The target was a DinB family protein from Bacteroidota, and the sequence used may cover only one domain of it. The site combined a helical face with neighbouring loops and a little strand. The binder was a nanobody (VHH).

Target sequence: MKSIKIILCALLFITVSFRNDAGLSDSERKYASGLMSESRQALLSMVKGLTAAQLAFKADTASWSVAECIEHIAITENGLFDYSQIALKSAADPSKRDSVKYTDQDVLKMITDRSSKFKAQDAVAPTGRFGSTQAALQAFTKSRDEHIAYVKTTSDDLRNHYNDFPFGKFDAFQTIIFMVGHCQRHTAQIAEIMQNPAFPKSKK

Starting nanobody: EVQLVESGGGQVETGGSLRLSCQASGSILRFFFMAWFRQRPGKEREFVATIRIFTGTTTYGSSVKGRFTISRDNAKSTVYLQMNSLKPEDTAVYYCYAEALFSHSWGQGTQVTVSS

Here is the predicted structure of the unmutated complex.
Amino acid sequence: MKSIKIILCALLFITVSFRNDAGLSDSERKYASGLMSESRQALLSMVKGLTAAQLAFKADTASWSVAECIEHIAITENGLFDYSQIALKSAADPSKRDSVKYTDQDVLKMITDRSSKFKAQDAVAPTGRFGSTQAALQAFTKSRDEHIAYVKTTSDDLRNHYNDFPFGKFDAFQTIIFMVGHCQRHTAQIAEIMQNPAFPKSKK
Amino acid sequence: EVQLVESGGGQVETGGSLRLSCQASGSILRFFFMAWFRQRPGKEREFVATIRIFTGTTTYGSSVKGRFTISRDNAKSTVYLQMNSLKPEDTAVYYCYAEALFSHSWGQGTQVTVSS
Repeated sequence: MKSIKIILCALLFITVSFRNDAGLSDSERKYASGLMSESRQALLSMVKGLTAAQLAFKADTASWSVAECIEHIAITENGLFDYSQIALKSAADPSKRDSVKYTDQDVLKMITDRSSKFKAQDAVAPTGRFGSTQAALQAFTKSRDEHIAYVKTTSDDLRNHYNDFPFGKFDAFQTIIFMVGHCQRHTAQIAEIMQNPAFPKSKK
Repeated sequence: EVQLVESGGGQVETGGSLRLSCQASGSILRFFFMAWFRQRPGKEREFVATIRIFTGTTTYGSSVKGRFTISRDNAKSTVYLQMNSLKPEDTAVYYCYAEALFSHSWGQGTQVTVSS
């Protein structure tokens, strides 16, 4: 009697040999999703229970209110995520890796430094497009939850697609890190507004 | 610097229609969104409509929802505002706005006057 050899093992070896290296590592996924979850919670906790007067307070006519910072965070969350996805419309280009001069941590540090020249680059007029601060927070939360799910599960090759910034080239993953840091930057701005001596008291 | 030029303003009767255009000096694909604002006599500038450039998703101010439509033509670097069922309270200077990653631009404005 002849032994039947299972050809299935050879097919399994072939499929394993073509492993796709394009996706994010587990540590990259954990890093990005952790930053996203933490920054989401920091913003929501900071602004929870603020009154209409507190949300609308401006230190002067040139300054933003808490409400305006929240709207800006919500708009820019979508804009920077979209920018990272636009990078994926071009072909992957591993030869451009040498043009990316920043680490992921450099990117985060660059945008979160409130003393940096980015203050002038942050001067974008709020649009009032959400109708309320609650609606802006809901829009932000929905987008951030989708972005968390994306970085946890995507098979996109974010490291070989790029976006141009005034200060240099980022890969598409770094554009997402920059998006998270932008939220952190403006959450810190909200904290500064709330520490103003003239900031309305919640009771009395 | 990107320049925005509005056109299509003018005088129209109550219930009439106008279409505003906003031409950008370069590709609009560089913007996060483009928007229309207006300033009514004696009032602050107020939001009218916005379009998210990558997705085409639109949002409207409550006073214009259902009457106004924002749209874009990427090949012409142009954003439009179709204004229908116009009312005297729509009389304003209409401004085009564009926001990019680290910059923004305002147009010079175009007058819309809705007569009774």

All structures and binding outcomes here were computed, not measured. Numbering runs sequentially along each chain and follows no antibody scheme.

In the starting model, the nanobody's CDR1 and CDR2 loops lay against the target's helical stretch from Ile75 to Lys89. CDR3 reached the region around target Phe165, Pro166 and Phe167, while the framework met the target loop ending at Arg129. Each mutant was made from, and compared with, the best design so far, called the parent.

## Mutant 1: F54T/F102L

The predicted binding verdict for F54T/F102L was much worse. In the parent, CDR2 Phe54 lay across target Asp82, Gln85, Ile86 and Lys89, and CDR3 Phe102 met target Phe118, Pro166, Phe167 and Phe178. With both rings replaced by smaller side chains, the nanobody could not be placed reliably. Lost packing was a plausible cause, but neither swap was isolated.

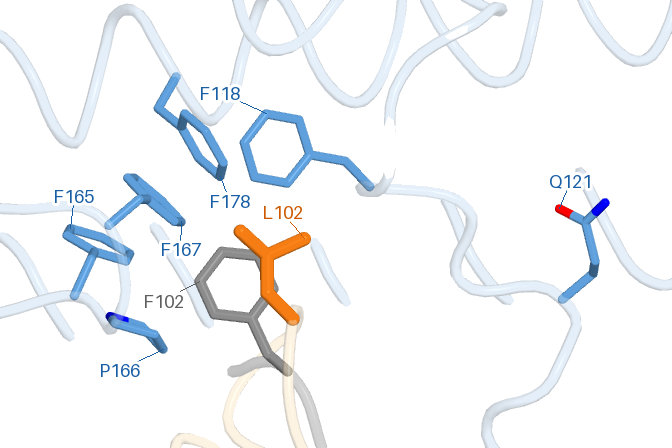
F102L near target Phe118, Pro166, Phe167 and Phe178, with the old side chain gray, the new one orange and target residues blue. Dashes in these pictures mark polar contacts in a single prediction; the text goes by what most predictions agree on, which may be fewer bonds.

## Mutant 2: F32Y

The binding outlook for F32Y was predicted to be neutral. In CDR1, Phe32 had touched target Gly79 and Leu80, whereas Tyr32 kept only Gly79. The added hydroxyl appeared tolerable but brought no benefit, and the parent stayed.

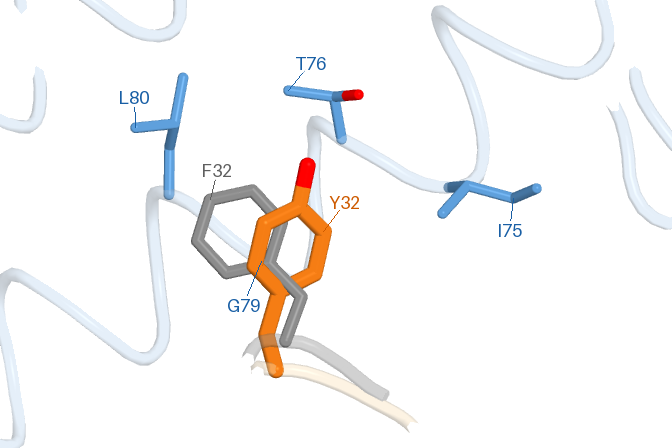
F32Y beside target Ile75, Thr76, Gly79 and Leu80.

## Mutant 3: F33G

F33G behaved in the model as a greatly improved binder and became the parent. CDR1 Phe33 had rested on target Ile75, while glycine made no lasting contact. The nanobody shifted: its Tyr97 and His104 gained packing against target Ala125, and Tyr97 hydrogen-bonded to that residue's backbone, although Phe102 left target Phe178. Removing the ring may have let CDR3 settle more favorably.

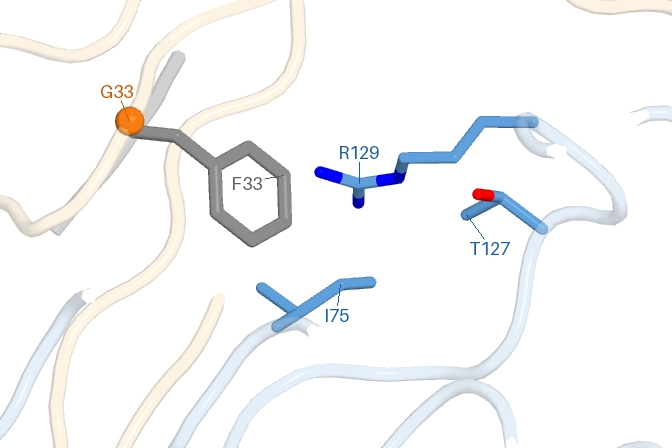
F33G with target Ile75, Thr127 and Arg129.

## Mutant 4: F54Y/Y97G

For F54Y/Y97G, computed binding worsened sharply. CDR3 Gly97 lost both the packing and the hydrogen bond that tyrosine had made with target Ala125. In a shifted pose, binder Tyr54 kept target Asp82 and Ile86 but exchanged Gln85 and Lys89 for Tyr83. Either swap could have been responsible.

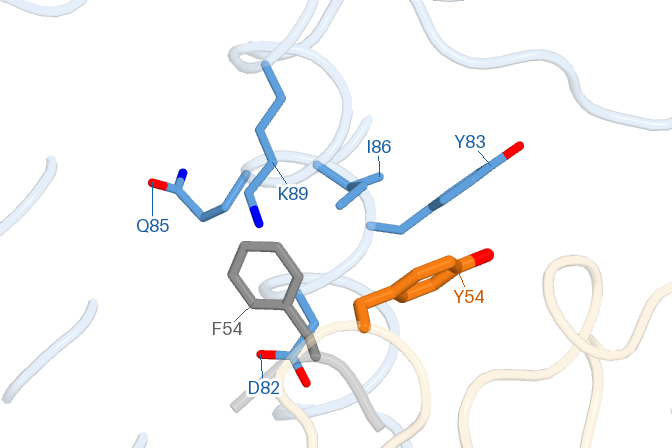
F54Y among target Asp82, Tyr83, Gln85, Ile86 and Lys89.

## Mutant 5: E99Y/H104K

The modelled outlook for E99Y/H104K was negative. CDR3 Glu99 had touched target Val124 and formed a salt bridge with Arg129. Tyrosine reached target Ile75 and hydrogen-bonded to Arg129, but supplied no opposing charge. Binder Lys104 only grazed target Ala123, losing histidine's backbone hydrogen bond there and its packing on Ala125. Binder Tyr97 also let go of Ala125.

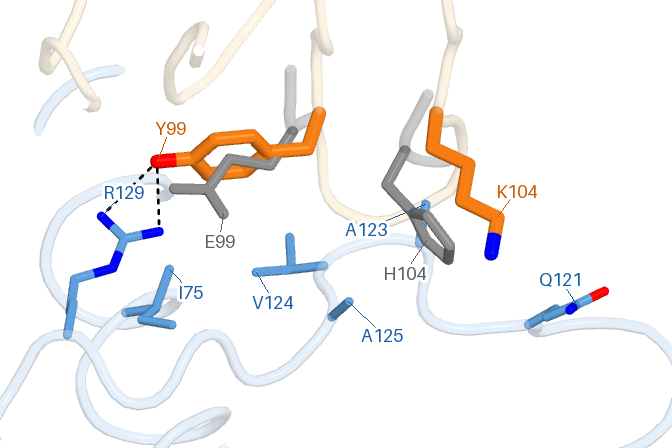
E99Y/H104K with target Ile75, Ala123, Ala125 and Arg129.

## Mutant 6: T55V/L101N

T55V/L101N was predicted to be a severely compromised binder. CDR2 position 55 only brushed target Asp82, before and after. CDR3 Leu101, however, had nestled against target Leu80 and Phe165, which asparagine hardly touched. A polar amide in this hydrophobic patch seemed the likelier problem, though it was not tested alone.

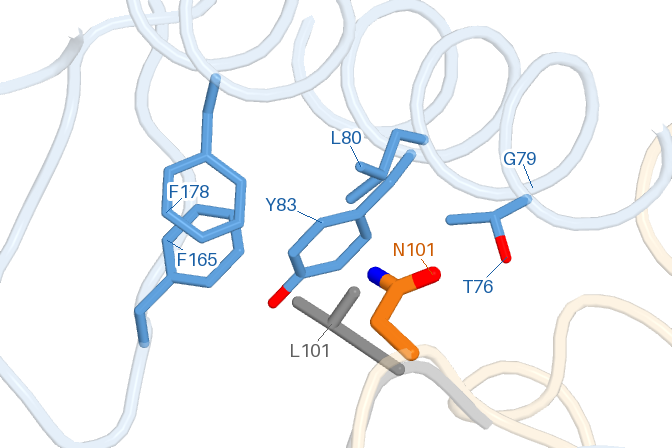
L101N facing target Leu80, Tyr83, Phe165 and Phe178.

## Mutant 7: E99D/L101V

The computed verdict on E99D/L101V was weaker binding. Binder Asp99 kept the salt bridge to target Arg129 but lost Val124, and binder Val101 met target Leu80, Tyr83 and Phe165. The pose moved, separating framework Phe37 from target Thr127 and binder Tyr97 from target Ala125. Both swaps kept the chemistry while shortening the side chain, suggesting that reach mattered too.

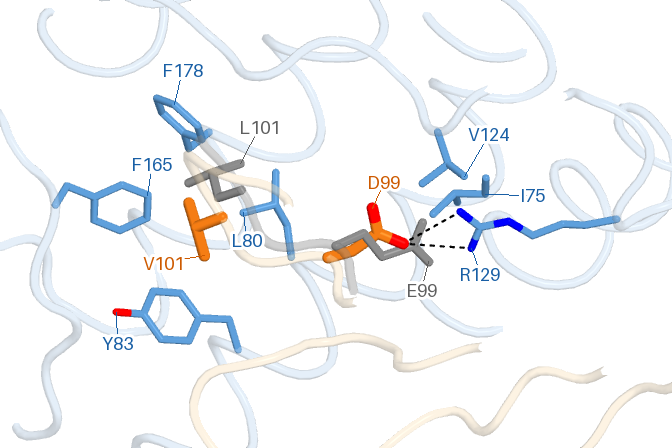
E99D/L101V with target Leu80, Val124, Arg129 and Phe165.

## Mutant 8: F32Y/F102I

F32Y/F102I had a strongly negative predicted outlook. Binder Phe102 had contacted target Phe118, Phe165, Pro166 and Phe167, with a backbone-to-backbone hydrogen bond to Asp122. Isoleucine retained only Pro166. Binder Tyr32 kept target Gly79 but lost Val124. The earlier neutrality of F32Y pointed toward F102I as the cause, although that result came from a different parent.

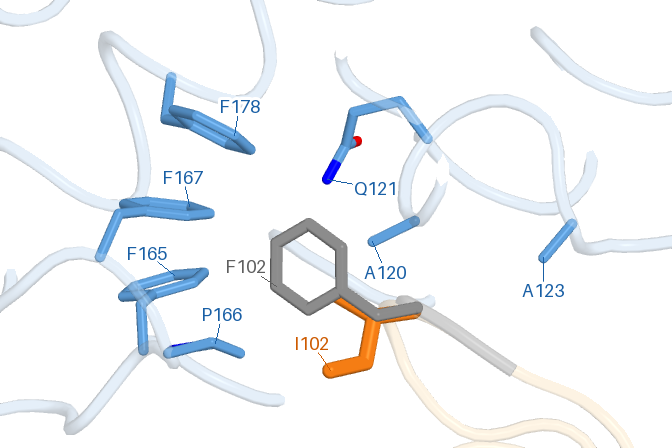
F102I near target Phe165, Pro166 and Phe167.

## Mutant 9: E99F

E99F behaved as a far poorer binder in the calculation. Phenylalanine could not reproduce glutamate's salt bridge with target Arg129, and no dependable binding geometry emerged. Loss of charge, added bulk or both may have been to blame.

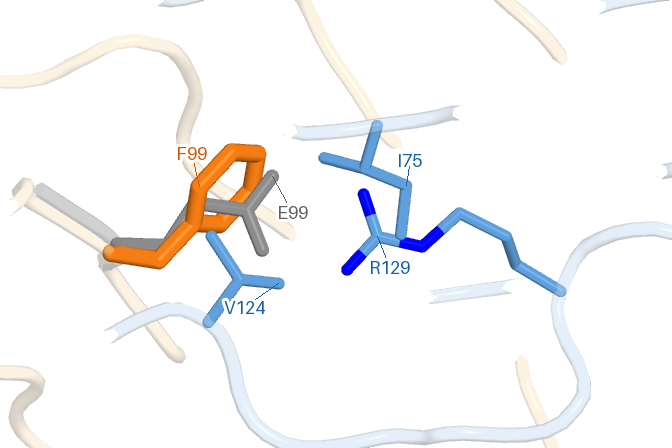
E99F laid onto the parent's pose, beside target Ile75, Val124 and Arg129.

## Mutant 10: E99Q

With E99Q, predicted binding worsened greatly. Glutamine is about the size of glutamate, yet it held neither target Arg129 nor Val124. The hydrogen bonds from binder Tyr97 and His104 to the target backbone also disappeared. This single swap gave the clearest indication that position 99 needed its negative charge.

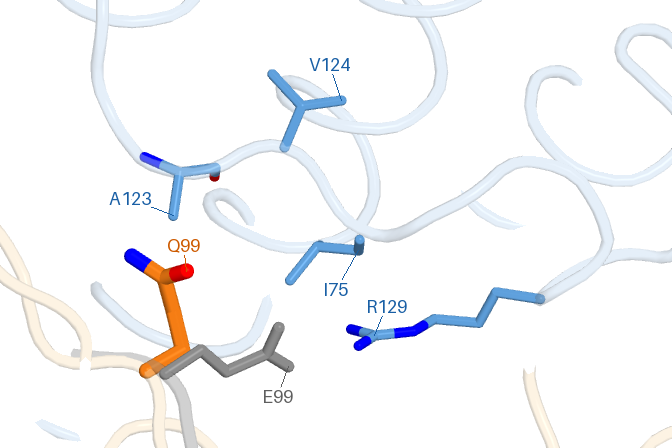
E99Q with target Ala123, Val124 and Arg129.

## Mutant 11: F32R

The computed outlook for F32R was very poor. Binder Phe32 had lain against target Gly79 and Val124, and the arginine mutant yielded no trustworthy complex. Given the earlier tolerance of tyrosine, this surface probably suited a flat ring better than a flexible, charged chain.

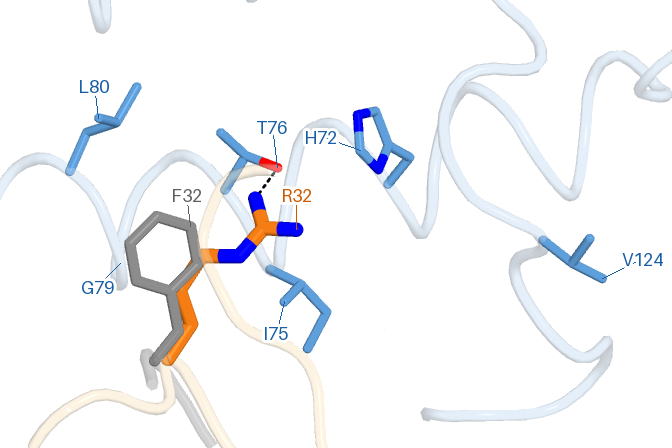
F32R near target Thr76, Gly79, Leu80 and Val124.

## Mutant 12: F102T/H104N

F102T/H104N was modelled as an improved binder and became the parent, with F33G retained. Binder Thr102 kept target Pro166 and Phe167 but gave up Phe118, Phe165 and the hydrogen bond to Asp122. Binder Asn104 lost the bond to target Ala123 and only skimmed Asp122 and Ala125.

The gains lay in the framework: Phe37 moved from target Thr127 to Pro126 and Arg129, and Phe47 gained target Gly128. Smaller CDR3 side chains may have allowed a better framework fit, but the credit belonged to the pair.

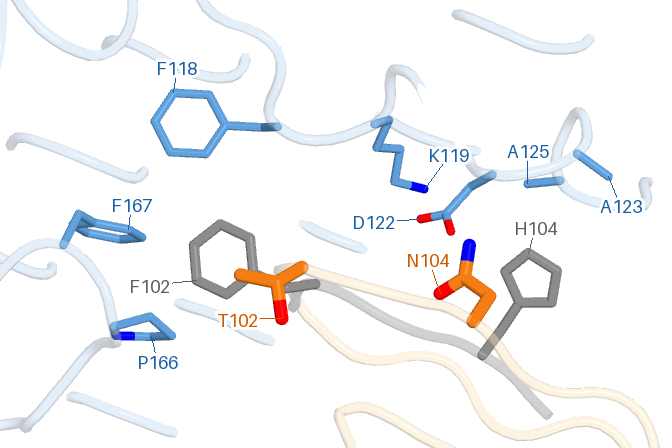
F102T/H104N with target Asp122, Ala123, Ala125, Pro166 and Phe167.

## Mutant 13: F54Y/Y97G

On the new parent, the predicted verdict for F54Y/Y97G was much weaker binding. Binder Tyr97 had now been resting on target Pro126, a contact glycine could not supply. Binder Tyr54 again traded target Gln85 and Lys89 for Tyr83. The pose shifted, and binder Arg30 and Phe32 lost their hold on Tyr83. The effects of the two swaps remained inseparable.

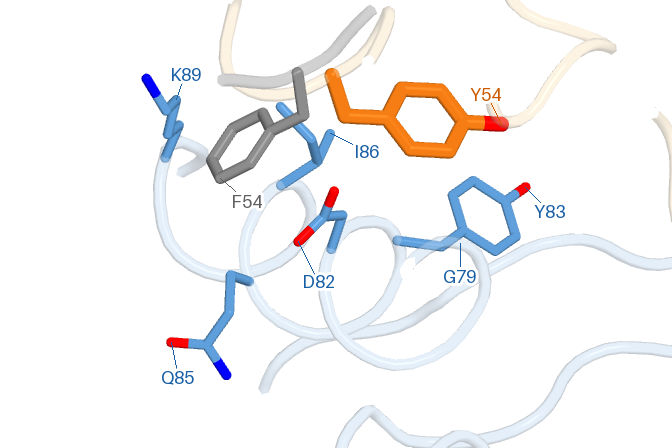
F54Y beside target Asp82, Tyr83, Gln85, Ile86 and Lys89.

## Mutant 14: E99Y/T102F

The modelled outlook for E99Y/T102F was strongly negative. The swaps removed the acid paired with target Arg129 and restored a ring where threonine had met target Pro166 and Phe167. No reliable pose resulted. This fitted the other losses of charge at binder position 99, though T102F may have contributed.

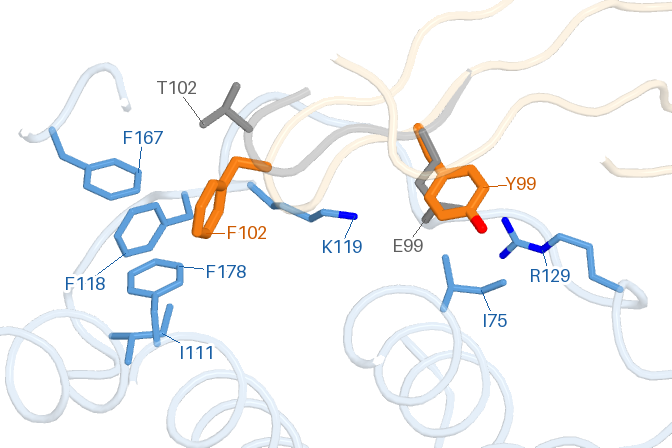
E99Y/T102F laid onto the parent's pose, with target Phe118, Arg129 and Phe167.

## Mutant 15: F32I/R52H

F32I/R52H came out of the prediction as a badly compromised binder. In the parent, Phe32 covered target Thr76, Gly79, Leu80 and Tyr83, while CDR2 Arg52 touched target Asn78 and formed a salt bridge with Asp82. The mutant could not be positioned with confidence. Isoleucine lacks a flat face, and histidine is shorter than arginine and mostly neutral, so either could have loosened the grip on the helix.

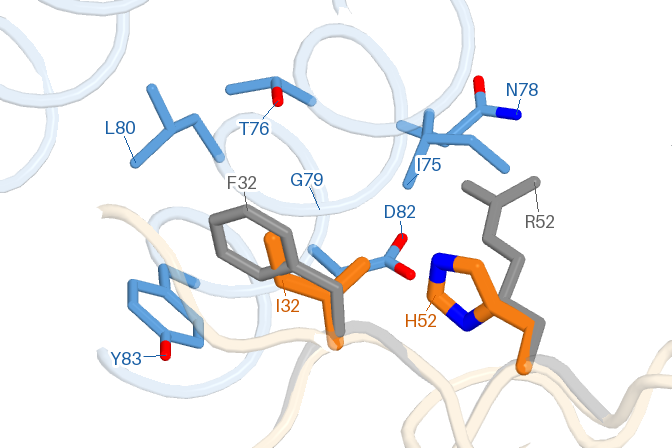
F32I/R52H laid onto the parent's pose, with target Asn78, Gly79, Asp82 and Tyr83.

## Mutant 16: T102E

For T102E, computed binding fell steeply. Glutamate abandoned threonine's contacts with target Pro166 and Phe167 and made only glancing ones with Phe118, Lys119 and Ala120. The nanobody shifted, losing contacts with target Tyr83 and Pro126. A carboxylate was probably ill suited to the nonpolar patch that threonine had occupied.

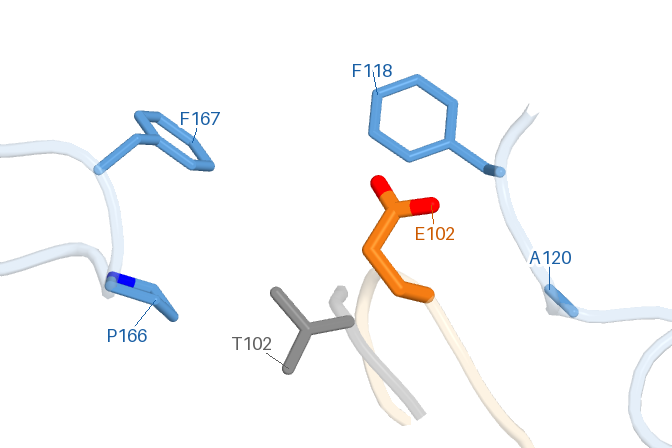
T102E near target Phe118, Ala120, Pro166 and Phe167.

## Mutant 17: L29I/Y97F

The predicted outlook for L29I/Y97F was neutral, and the parent stayed. CDR1 Leu29 had grazed target Tyr83 and Ile86, and isoleucine grazed only Ile86. Binder Phe97 rested on target Pro126 as tyrosine had, suggesting that the hydroxyl was dispensable in this pose.

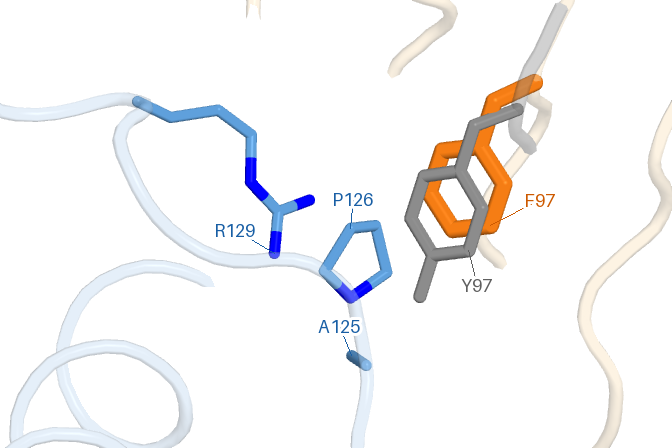
Y97F with target Ala125, Pro126 and Arg129.

## The final design

The best design was mutant 12, carrying F33G/F102T/H104N. It was predicted to bind far better than the starting nanobody, with a confidently modelled interface.

Final nanobody: EVQLVESGGGQVETGGSLRLSCQASGSILRFFGMAWFRQRPGKEREFVATIRIFTGTTTYGSSVKGRFTISRDNAKSTVYLQMNSLKPEDTAVYYCYAEALTSNSWGQGTQVTVSS

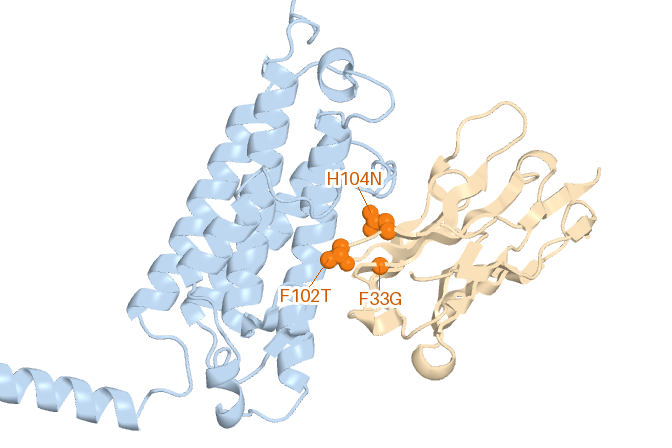
The final complex, with the target pale blue, the binder pale orange and side chains that differ from the start shown as orange spheres.

## What the target favored

Along the target helix, the predictions favored an aromatic ring at binder position 32, over Gly79 and Leu80. The best design also paired its Arg52 with target Asp82 and laid its Phe54 across target Gln85, Ile86 and Lys89, although neither binder position was varied alone.

At the target loop, the clearest preference was for binder Glu99 opposite Arg129. Every mutant that changed it was predicted to bind worse. Around that salt bridge, framework Phe37, Phe47 and Trp106 covered target Pro126, Gly128 and Arg129, joined by a ring at binder position 97, either tyrosine or phenylalanine. Binder Leu101 supplied a hydrophobic partner for target Leu80, Phe165, Phe167 and Phe178.

Elsewhere the predictions favored less bulk in the binder: glycine at 33, and threonine at 102 together with asparagine at 104. These swaps gave up contacts of their own while other residues gained them. The changes to avoid were removing the charge at 99 and placing arginine at 32 or glutamate at 102. Paired swaps also cautioned against a polar or shorter side chain at 101, and against glycine at 97 combined with tyrosine at 54.